A nanobody against a DUF3006 domain-containing protein

Our starting design is a nanobody of 120 residues that rests its three binding loops and a little framework against strands, a loop and a helix of a DUF3006 domain-containing protein.

Target sequence: MEIKVGQYYALESTEEGSTEVNIIKILPNKPNMLDVFVCTETLYIKDGQVCDLYTNDWVKDSIQREATESEIQLFKNTREKMSDLKSYGELVSSE

Starting nanobody: QVQLVESGGGLVQAGGSLRLSCAASGFTSTDYVSAWFRRAPGKEREFVAYIYSTTGRTEYTDSVKGRFTISRDHAKNTVSLQMNSLRPEDTAVYYCAKFVVGLPVSYGYWGQGTRVTVSA

The two are predicted to dock like this:
Amino acid sequence: MEIKVGQYYALESTEEGSTEVNIIKILPNKPNMLDVFVCTETLYIKDGQVCDLYTNDWVKDSIQREATESEIQLFKNTREKMSDLKSYGELVSSE
Amino acid sequence: QVQLVESGGGLVQAGGSLRLSCAASGFTSTDYVSAWFRRAPGKEREFVAYIYSTTGRTEYTDSVKGRFTISRDHAKNTVSLQMNSLRPEDTAVYYCAKFVVGLPVSYGYWGQGTRVTVSA
């Protein structure tokens, strides 16, 4: 599977009934980054609940599949929600 | 508890050879990347070589290609770096690292390093 900047992928794991899903958007490589790594923005989901959205590096071979349309939409909605919270936080702190 | 321990460093004359080893304890993953990095005096840590545990695929930084060989031994849970035709610019502390497929790179394991000094 060819990995492309700006595209969305996923990796999943299930252990003893607990499911973790990471939906990742590929970012441009950092200078001098090893070719076994990929720079990403990661949406972390545990047991169906969105837990975090943050930048992260993965071993490239951790990627299992392309993200589904619904996963991409969840990623984008979460980013938009976090952007709205940041804007609210800035208004409150300026008082 | 995972520990990585490097060995095999020392003082060697230019043109000589050294073999570094990295022994892992408490490390149970089967799908990972093992890597060597080095830090020369006054410089940032730089990549030297890596090897995939599963496929044995390797890569090297340009300055060591043809001189250094990374290898692995699954039975002994060790990774080695054979360093030939050593040059004074290879003088550095050499670090072993392991990065598990399926975990963030920030969860990587690092050894404490072994010093290599190459005299003119």
């Amino acid at each position: 599977m060819e990995i492309k900047v700006g595209q969305y992928y996923a990796l999943e794991s299930t252990e003893e009934g607990s499911t973790e899903v990471n939906i990742i958007k590929i970012l441009p490589n950092k200078p001098n980054m090893l070719d076994v790594f990929v720079c990403t923005e990661t949406l972390y989901i545990k047991d169906g609940q969105v837990c975090d959205l943050y930048t992260n590096d993965w071993v490239k071979d951790s990627i299992q599949r392309e993200a589904t349309e619904s996963e991409i939409q969840l990623f984008k909605n979460t980013r938009e929600k976090m952007s709205d919270l940041k804007s609210y936080g800035e208004l409150v702190s300026s008082e | 508890q995972v520990q990585l321990v490097e060995s095999g460093g020392g003082l060697v004359q230019a043109g000589g050879s050294l073999r570094l080893s990295c022994a892992a304890s408490g490390f149970t993953s089967t799908d990972y990347v093992s890597a060597w990095f080095r830090r020369a005096p006054g410089k940032e840590r730089e990549f030297v070589a890596y090897i995939y545990s599963t496929t044995g695929r390797t890569e090297y930084t340009d300055s060591v290609k043809g001189r250094f060989t990374i290898s692995r031994d699954h039975a002994k849970n060790t990774v080695s770096l054979q360093m030939n035709s050593l040059r004074p610019e290879d003088t550095a502390v050499y670090y072993c690292a392991k990065f598990v497929v399926g975990l963030p790179v920030s969860y990587g394991y690092w050894g404490q390093g072994t010093r290599v000094t190459v005299s003119a």

Residues are numbered sequentially along each chain, not by an antibody scheme. The nanobody's CDR3 lies along target residues N56 to S62 and also covers target F37. CDR1, CDR2 and framework F47 meet the target loop at L34 to V36, and CDR2 reaches target D61 too.

All structures and binding changes here are computed by a model, not measured. Each step mutates the baseline, meaning the best nanobody so far.

Step 1 makes V100Y and L103F in CDR3, where V100 grazes target V59 and L103 grazes target W58, V59 and S62. Does the variant bind more tightly than the baseline?

Prediction: No, less tightly, so the baseline stays. Both new rings only skim the target, and the contacts do not explain the loss.

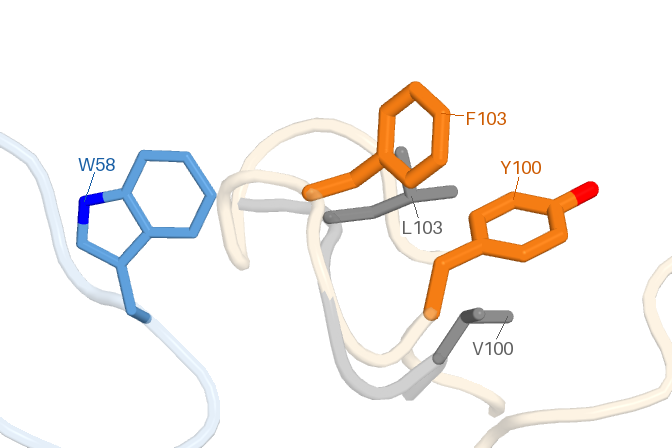
L103F and V100Y are shown with target W58, old side chains in gray, new ones in orange and target residues in blue. These views use one predicted model apiece and draw its polar contacts as dashes; some don't hold up in repeat predictions, and the text doesn't count them.

Step 2 makes E59D and G102F. Binder E59 sits near the like-charged target D35, and the G102 backbone hydrogen-bonds to target S62. Should this pair be avoided?

Prediction: Yes, binding drops sharply, and no reliable pose emerges. Aspartate keeps the negative charge, while phenylalanine may crowd a place suited to glycine.

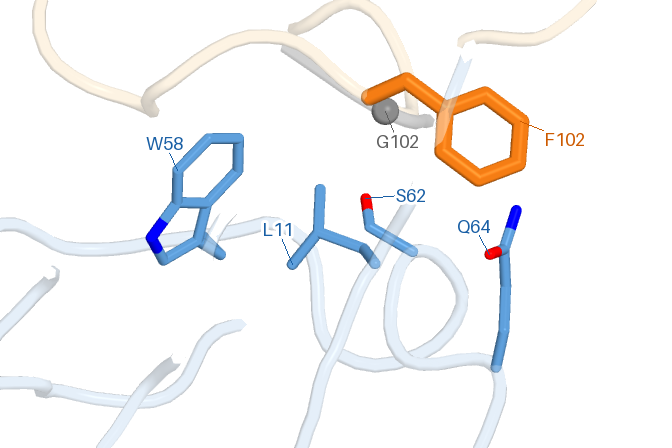
G102F is shown with target L11, W58, S62 and Q64.

Step 3 makes G102Q and L103M, replacing that same glycine and its loosely engaged neighbor. Is this a poorer binder than the baseline?

Prediction: Yes, far poorer, with no dependable placement. Even a flexible side chain may be too much at binder position 102.

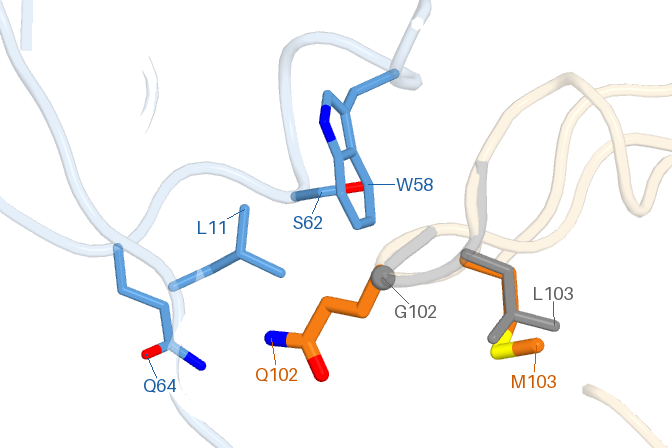
G102Q and L103M are shown with target L11, W58, S62 and Q64.

Step 4 pairs G102S with V105Y. Binder V105 rests on target F37, D57 and W58 and shares a backbone hydrogen bond with D57. Any binding penalty?

Prediction: Yes, a large one, and the pose is uncertain. Tyrosine may be too bulky, or the loop may need glycine's backbone freedom to reach target S62.

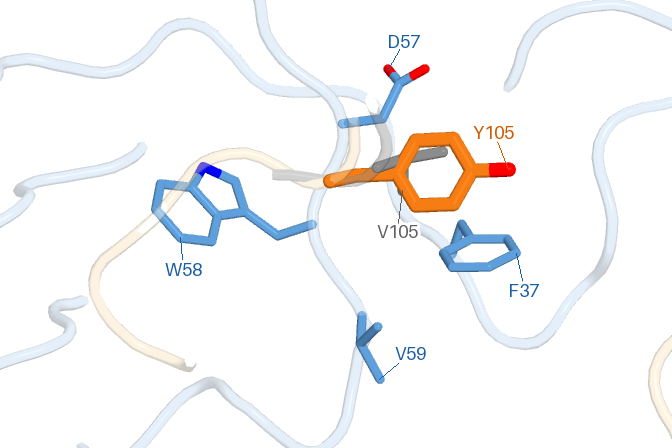
V105Y is shown with target F37, D57, W58 and V59.

Step 5 makes Y50M and P104H. In CDR2, Y50 hydrogen-bonds to target D35 and lies against D35 and V36; in CDR3, P104 contacts target N56 and W58. How does the variant's affinity compare with the baseline's?

Prediction: It falls far short. Without a trustworthy pose, we cannot tell whether the tyrosine's contacts or the proline's rigidity matter more.

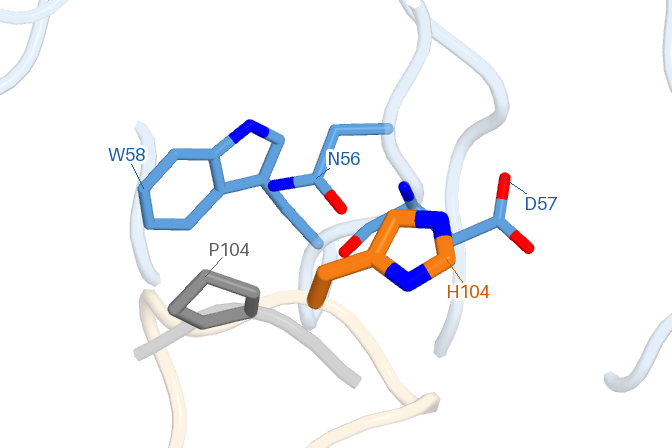
P104H, with the variant laid onto the earlier design's pose, is shown with target N56, D57 and W58.

Step 6 makes V105N and S106R in CDR3. The valine pairs with the backbone of target D57, while the serine only brushes target N56. Does this variant bind more tightly?

Prediction: Yes, more tightly, and it becomes the baseline. N105 keeps the valine's contacts and adds a hydrogen bond to the backbone of target V59. R106 forms a salt bridge with target D52, lies against Y54 and bonds through its backbone to N56. Binder V33 and Y52 gain contact with target V59, and binder F47 with target F37, although Y50 loses its hydrogen bond to target D35. Arginine's reach and charge plausibly extend the interface, but the mutations share the credit.

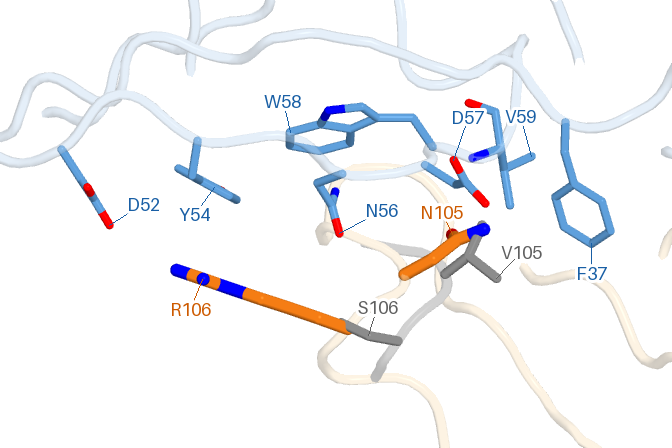
V105N and S106R are shown with target F37, D52, Y54 and N56 to V59.

Step 7 makes P104Y and R106F, replacing the proline on target W58 and the arginine paired with target D52. Should these mutations be avoided?

Prediction: Yes, binding drops steeply, leaving no convincing pose. Phenylalanine cannot form the salt bridge, and losing proline may loosen the loop.

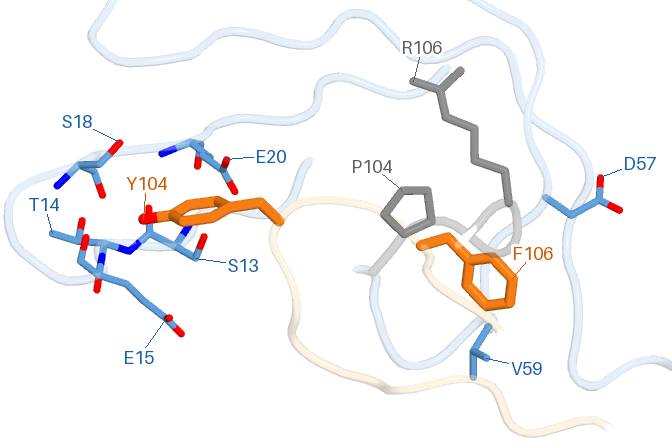
R106F and P104Y, with the variant laid onto the earlier design's pose, are shown with target residues including E15, E20, D57 and V59.

Step 8 combines Y50M with L103Q. Binder Y50 now rests on target L34 and V36, and L103 skims target W58. Is the variant a poorer binder?

Prediction: No, a better one, and both mutations carry forward. M50 keeps those hydrophobic contacts and Q103 remains peripheral. Binder E59 gains contact with target V36, while N105 loses its bond to target V59. Flexible methionine may fit this patch better than a ring, though glutamine could contribute. This also casts suspicion on P104H in step 5.

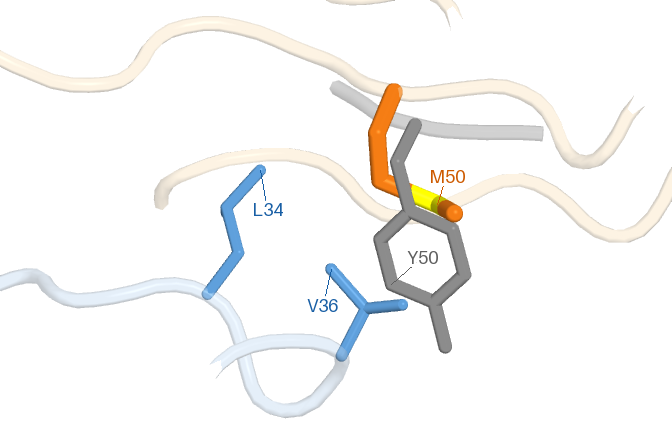
Y50M is shown with target L34 and V36.

Step 9 makes Q103L and P104Y, where the glutamine grazes target W58 and the proline sits against it. Any binding penalty?

Prediction: Yes, a heavy one, with no settled pose. Earlier baselines accommodate leucine at 103, so replacing the proline is the likelier cause.

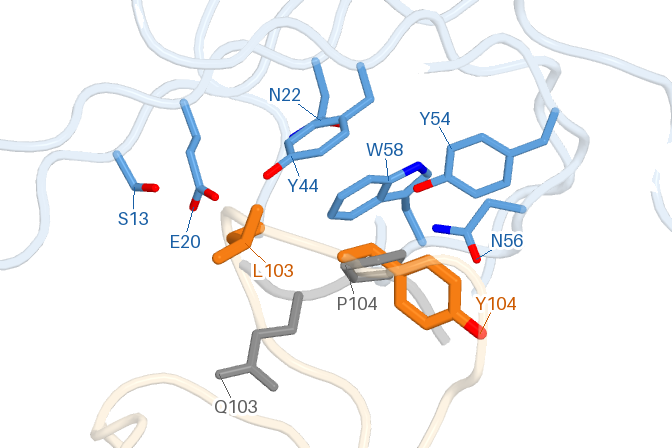
P104Y and Q103L are shown with target residues including Y54, N56 and W58.

Step 10 makes D31N and Y52K. In CDR1, D31 has no lasting target contact; in CDR2, Y52 touches target V36, V59 and D61 and hydrogen-bonds to D61. How does affinity compare with the baseline?

Prediction: The variant outperforms it and takes its place. K52 trades the ring's contacts for a salt bridge with target D61, while N31 still makes no steady contact. Charge pairing is the likely reason, although removing the negative charge at 31 may also help against this acidic surface.

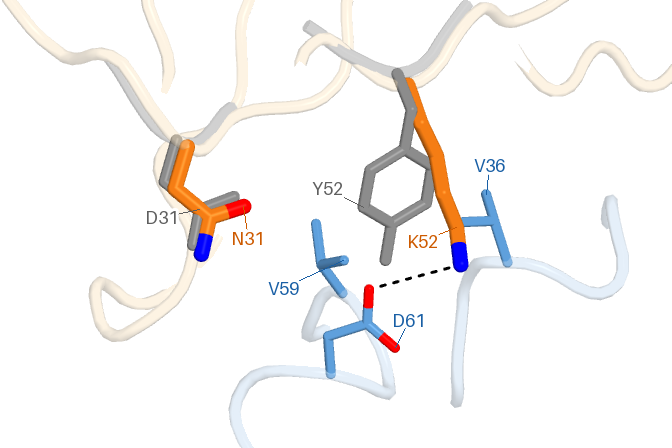
Y52K and D31N are shown with target V36, V59 and D61.

Step 11 makes E59F and Q103F. Binder E59 now lies against target D35 and V36 and hydrogen-bonds to their backbone, while Q103 brushes target W58. Does the variant bind more tightly?

Prediction: No, far less tightly, and its placement is unresolved. Phenylalanine cannot supply those hydrogen bonds, which may outweigh the glutamate's repulsion from target D35.

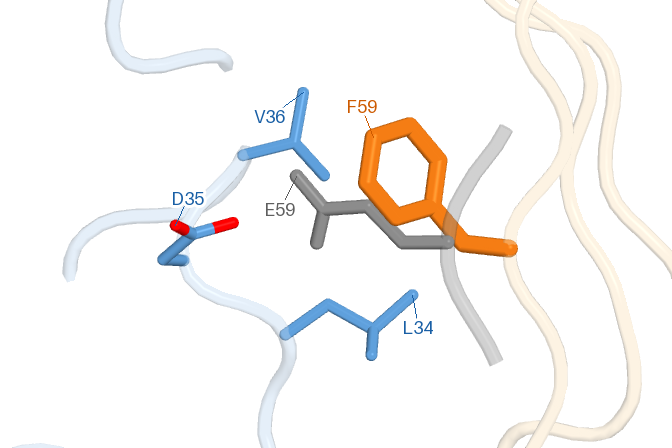
E59F is shown with target L34, D35 and V36.

Step 12 makes V33L and N105Y. In CDR1, V33 nestles against target V36, F37 and V59. Binder N105 touches target D57 and W58, and its backbone bonds to N56 and D57. Should this pair be avoided?

Prediction: Yes, binding drops greatly, without a credible pose. Both side chains grow, so crowding is a reasonable guess.

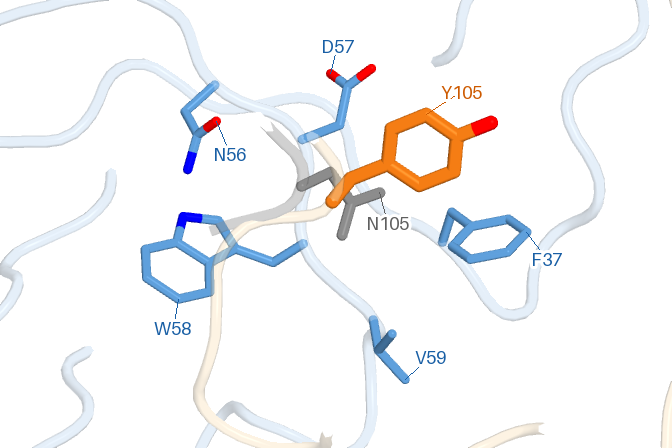
N105Y is shown with target F37 and N56 to V59.

Step 13 makes M50F and Q103A, changing the methionine on target L34 and V36 and the glutamine beside target W58. Is this a poorer binder?

Prediction: Yes, poorer. F50 touches the same residues, and A103 only grazes target W58 and S62. Binder K52 gains contact with target V36, but E59 loses both its packing and its hydrogen bond there. The rigid ring may shift how CDR2 sits.

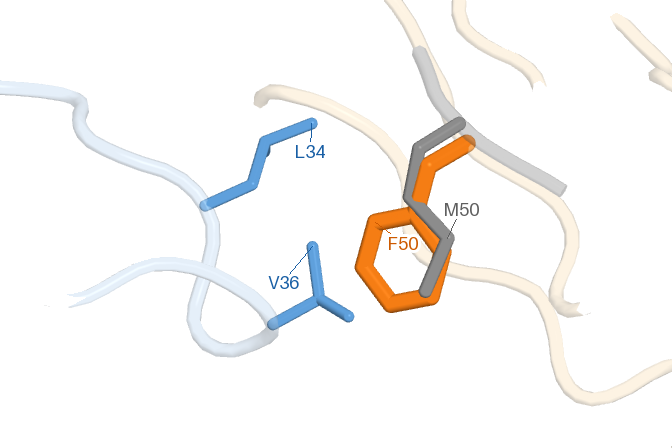
M50F is shown with target L34 and V36.

Step 14 pairs V33L with Q103S, altering the valine on target V36, F37 and V59 and the same peripheral glutamine. Any binding penalty?

Prediction: Yes, a large one. S103 still skims target W58, but L33 loses target V36. Binder F47 loses target M33 and F37, and E59 loses its bond to the backbone of target D35. Leucine may prop the surfaces apart, which would also fit step 12.

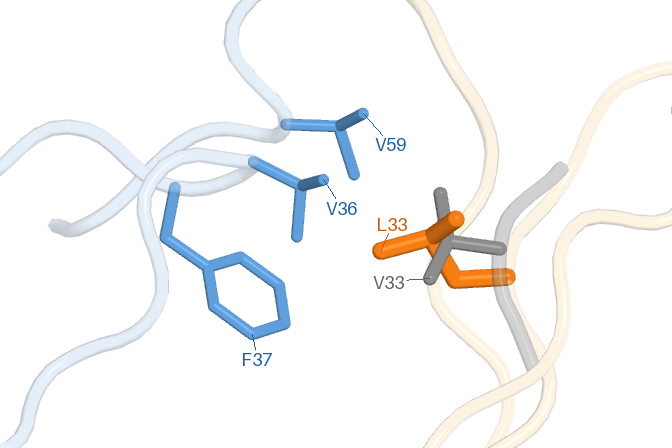
V33L is shown with target V36, F37 and V59.

Step 15 makes A35M and R106G. Binder A35 just reaches target F37, while R106 engages target D52, Y54 and N56. How does affinity compare with the baseline?

Prediction: It falls far short. G106 keeps only the backbone bond to target N56. M35 meets target L34 and F37, but binder V33 and F47 both lose F37, and F47 also loses target M33. The missing salt bridge and the added bulk may both cost something.

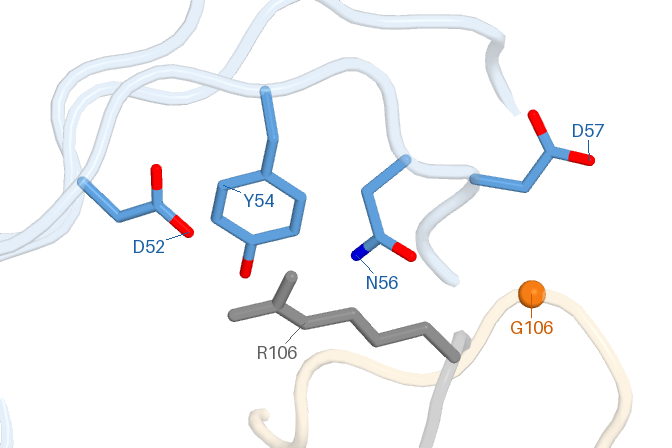
R106G is shown with target D52, Y54, N56 and D57.

Step 16 makes V101Q and R106Q, replacing the valine on target V59, D61 and S62 and the arginine at target D52. Does the variant bind more tightly?

Prediction: No, much less tightly, and no clear pose results. Glutamine lacks arginine's charge and may fit poorly where the compact valine sits.

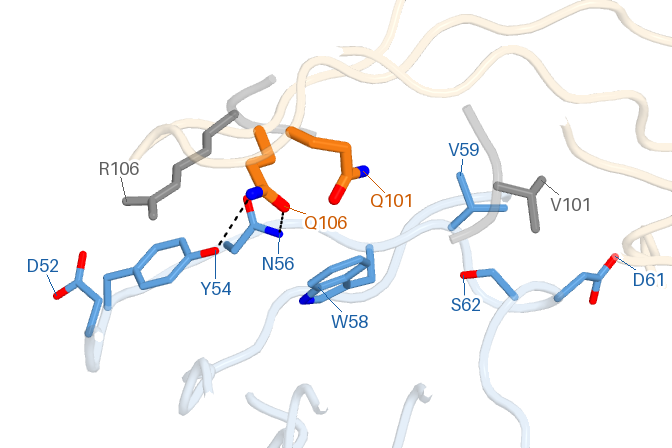
R106Q and V101Q are shown with target residues including D52, Y54, V59, D61 and S62.

Step 17 makes M50D and P104S, changing the methionine on target L34 and V36 and the proline on target W58. Should these be avoided?

Prediction: Yes, binding drops sharply. D50 still meets L34 and V36, but S104 hardly reaches W58. Binder K52 gains target V36, while V33 loses target F37 and N105 loses its backbone bonds to target N56 and D57. A charge probably suits the hydrophobic patch poorly, and proline may hold the neighboring backbone in place.

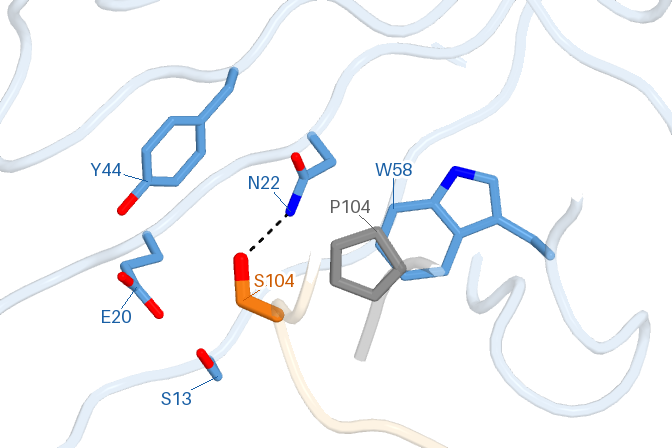
P104S, with the old binder laid onto the new pose, is shown with target S13, E20, N22, Y44 and W58.

The best design overall comes from step 10. It carries D31N, Y50M, Y52K, L103Q, V105N and S106R, has a confidently modelled interface, and is predicted to bind far better than the start.

Final nanobody: QVQLVESGGGLVQAGGSLRLSCAASGFTSTNYVSAWFRRAPGKEREFVAMIKSTTGRTEYTDSVKGRFTISRDHAKNTVSLQMNSLRPEDTAVYYCAKFVVGQPNRYGYWGQGTRVTVSA

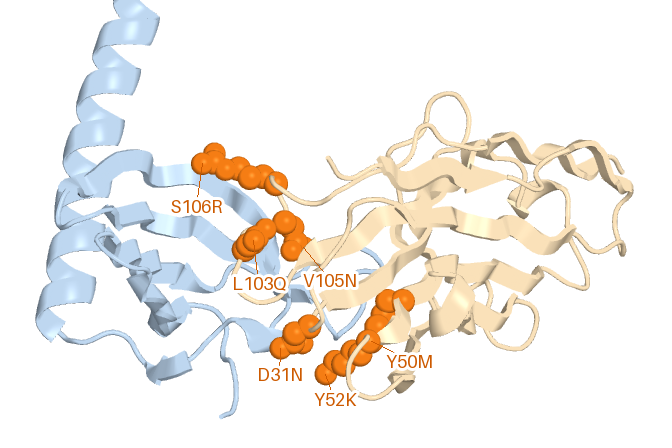
The final complex shows the target in pale blue and the binder in pale orange, with side chains that differ from the start as orange spheres.

So what does this target want? Because mutations come in pairs, single-position preferences remain inferences. The predictions favor positive side chains at binder positions 52 and 106, facing target D61 and D52 respectively. Along CDR3, they favor compact V101, glycine at 102, proline at 104 against target W58, and a modest side chain such as asparagine at 105, whose backbone pairs with target D57.

Around target M33 to F37, they favor hydrophobic packing from the binder's small V33, flexible M50 and aromatic F47 and F99, with E59 bonding to the target backbone. Binder positions 31 and 103 make little direct contact. The predictions argue against extra bulk at binder positions 33 and 105, phenylalanine or aspartate at 50, and giving up G102, P104 or R106.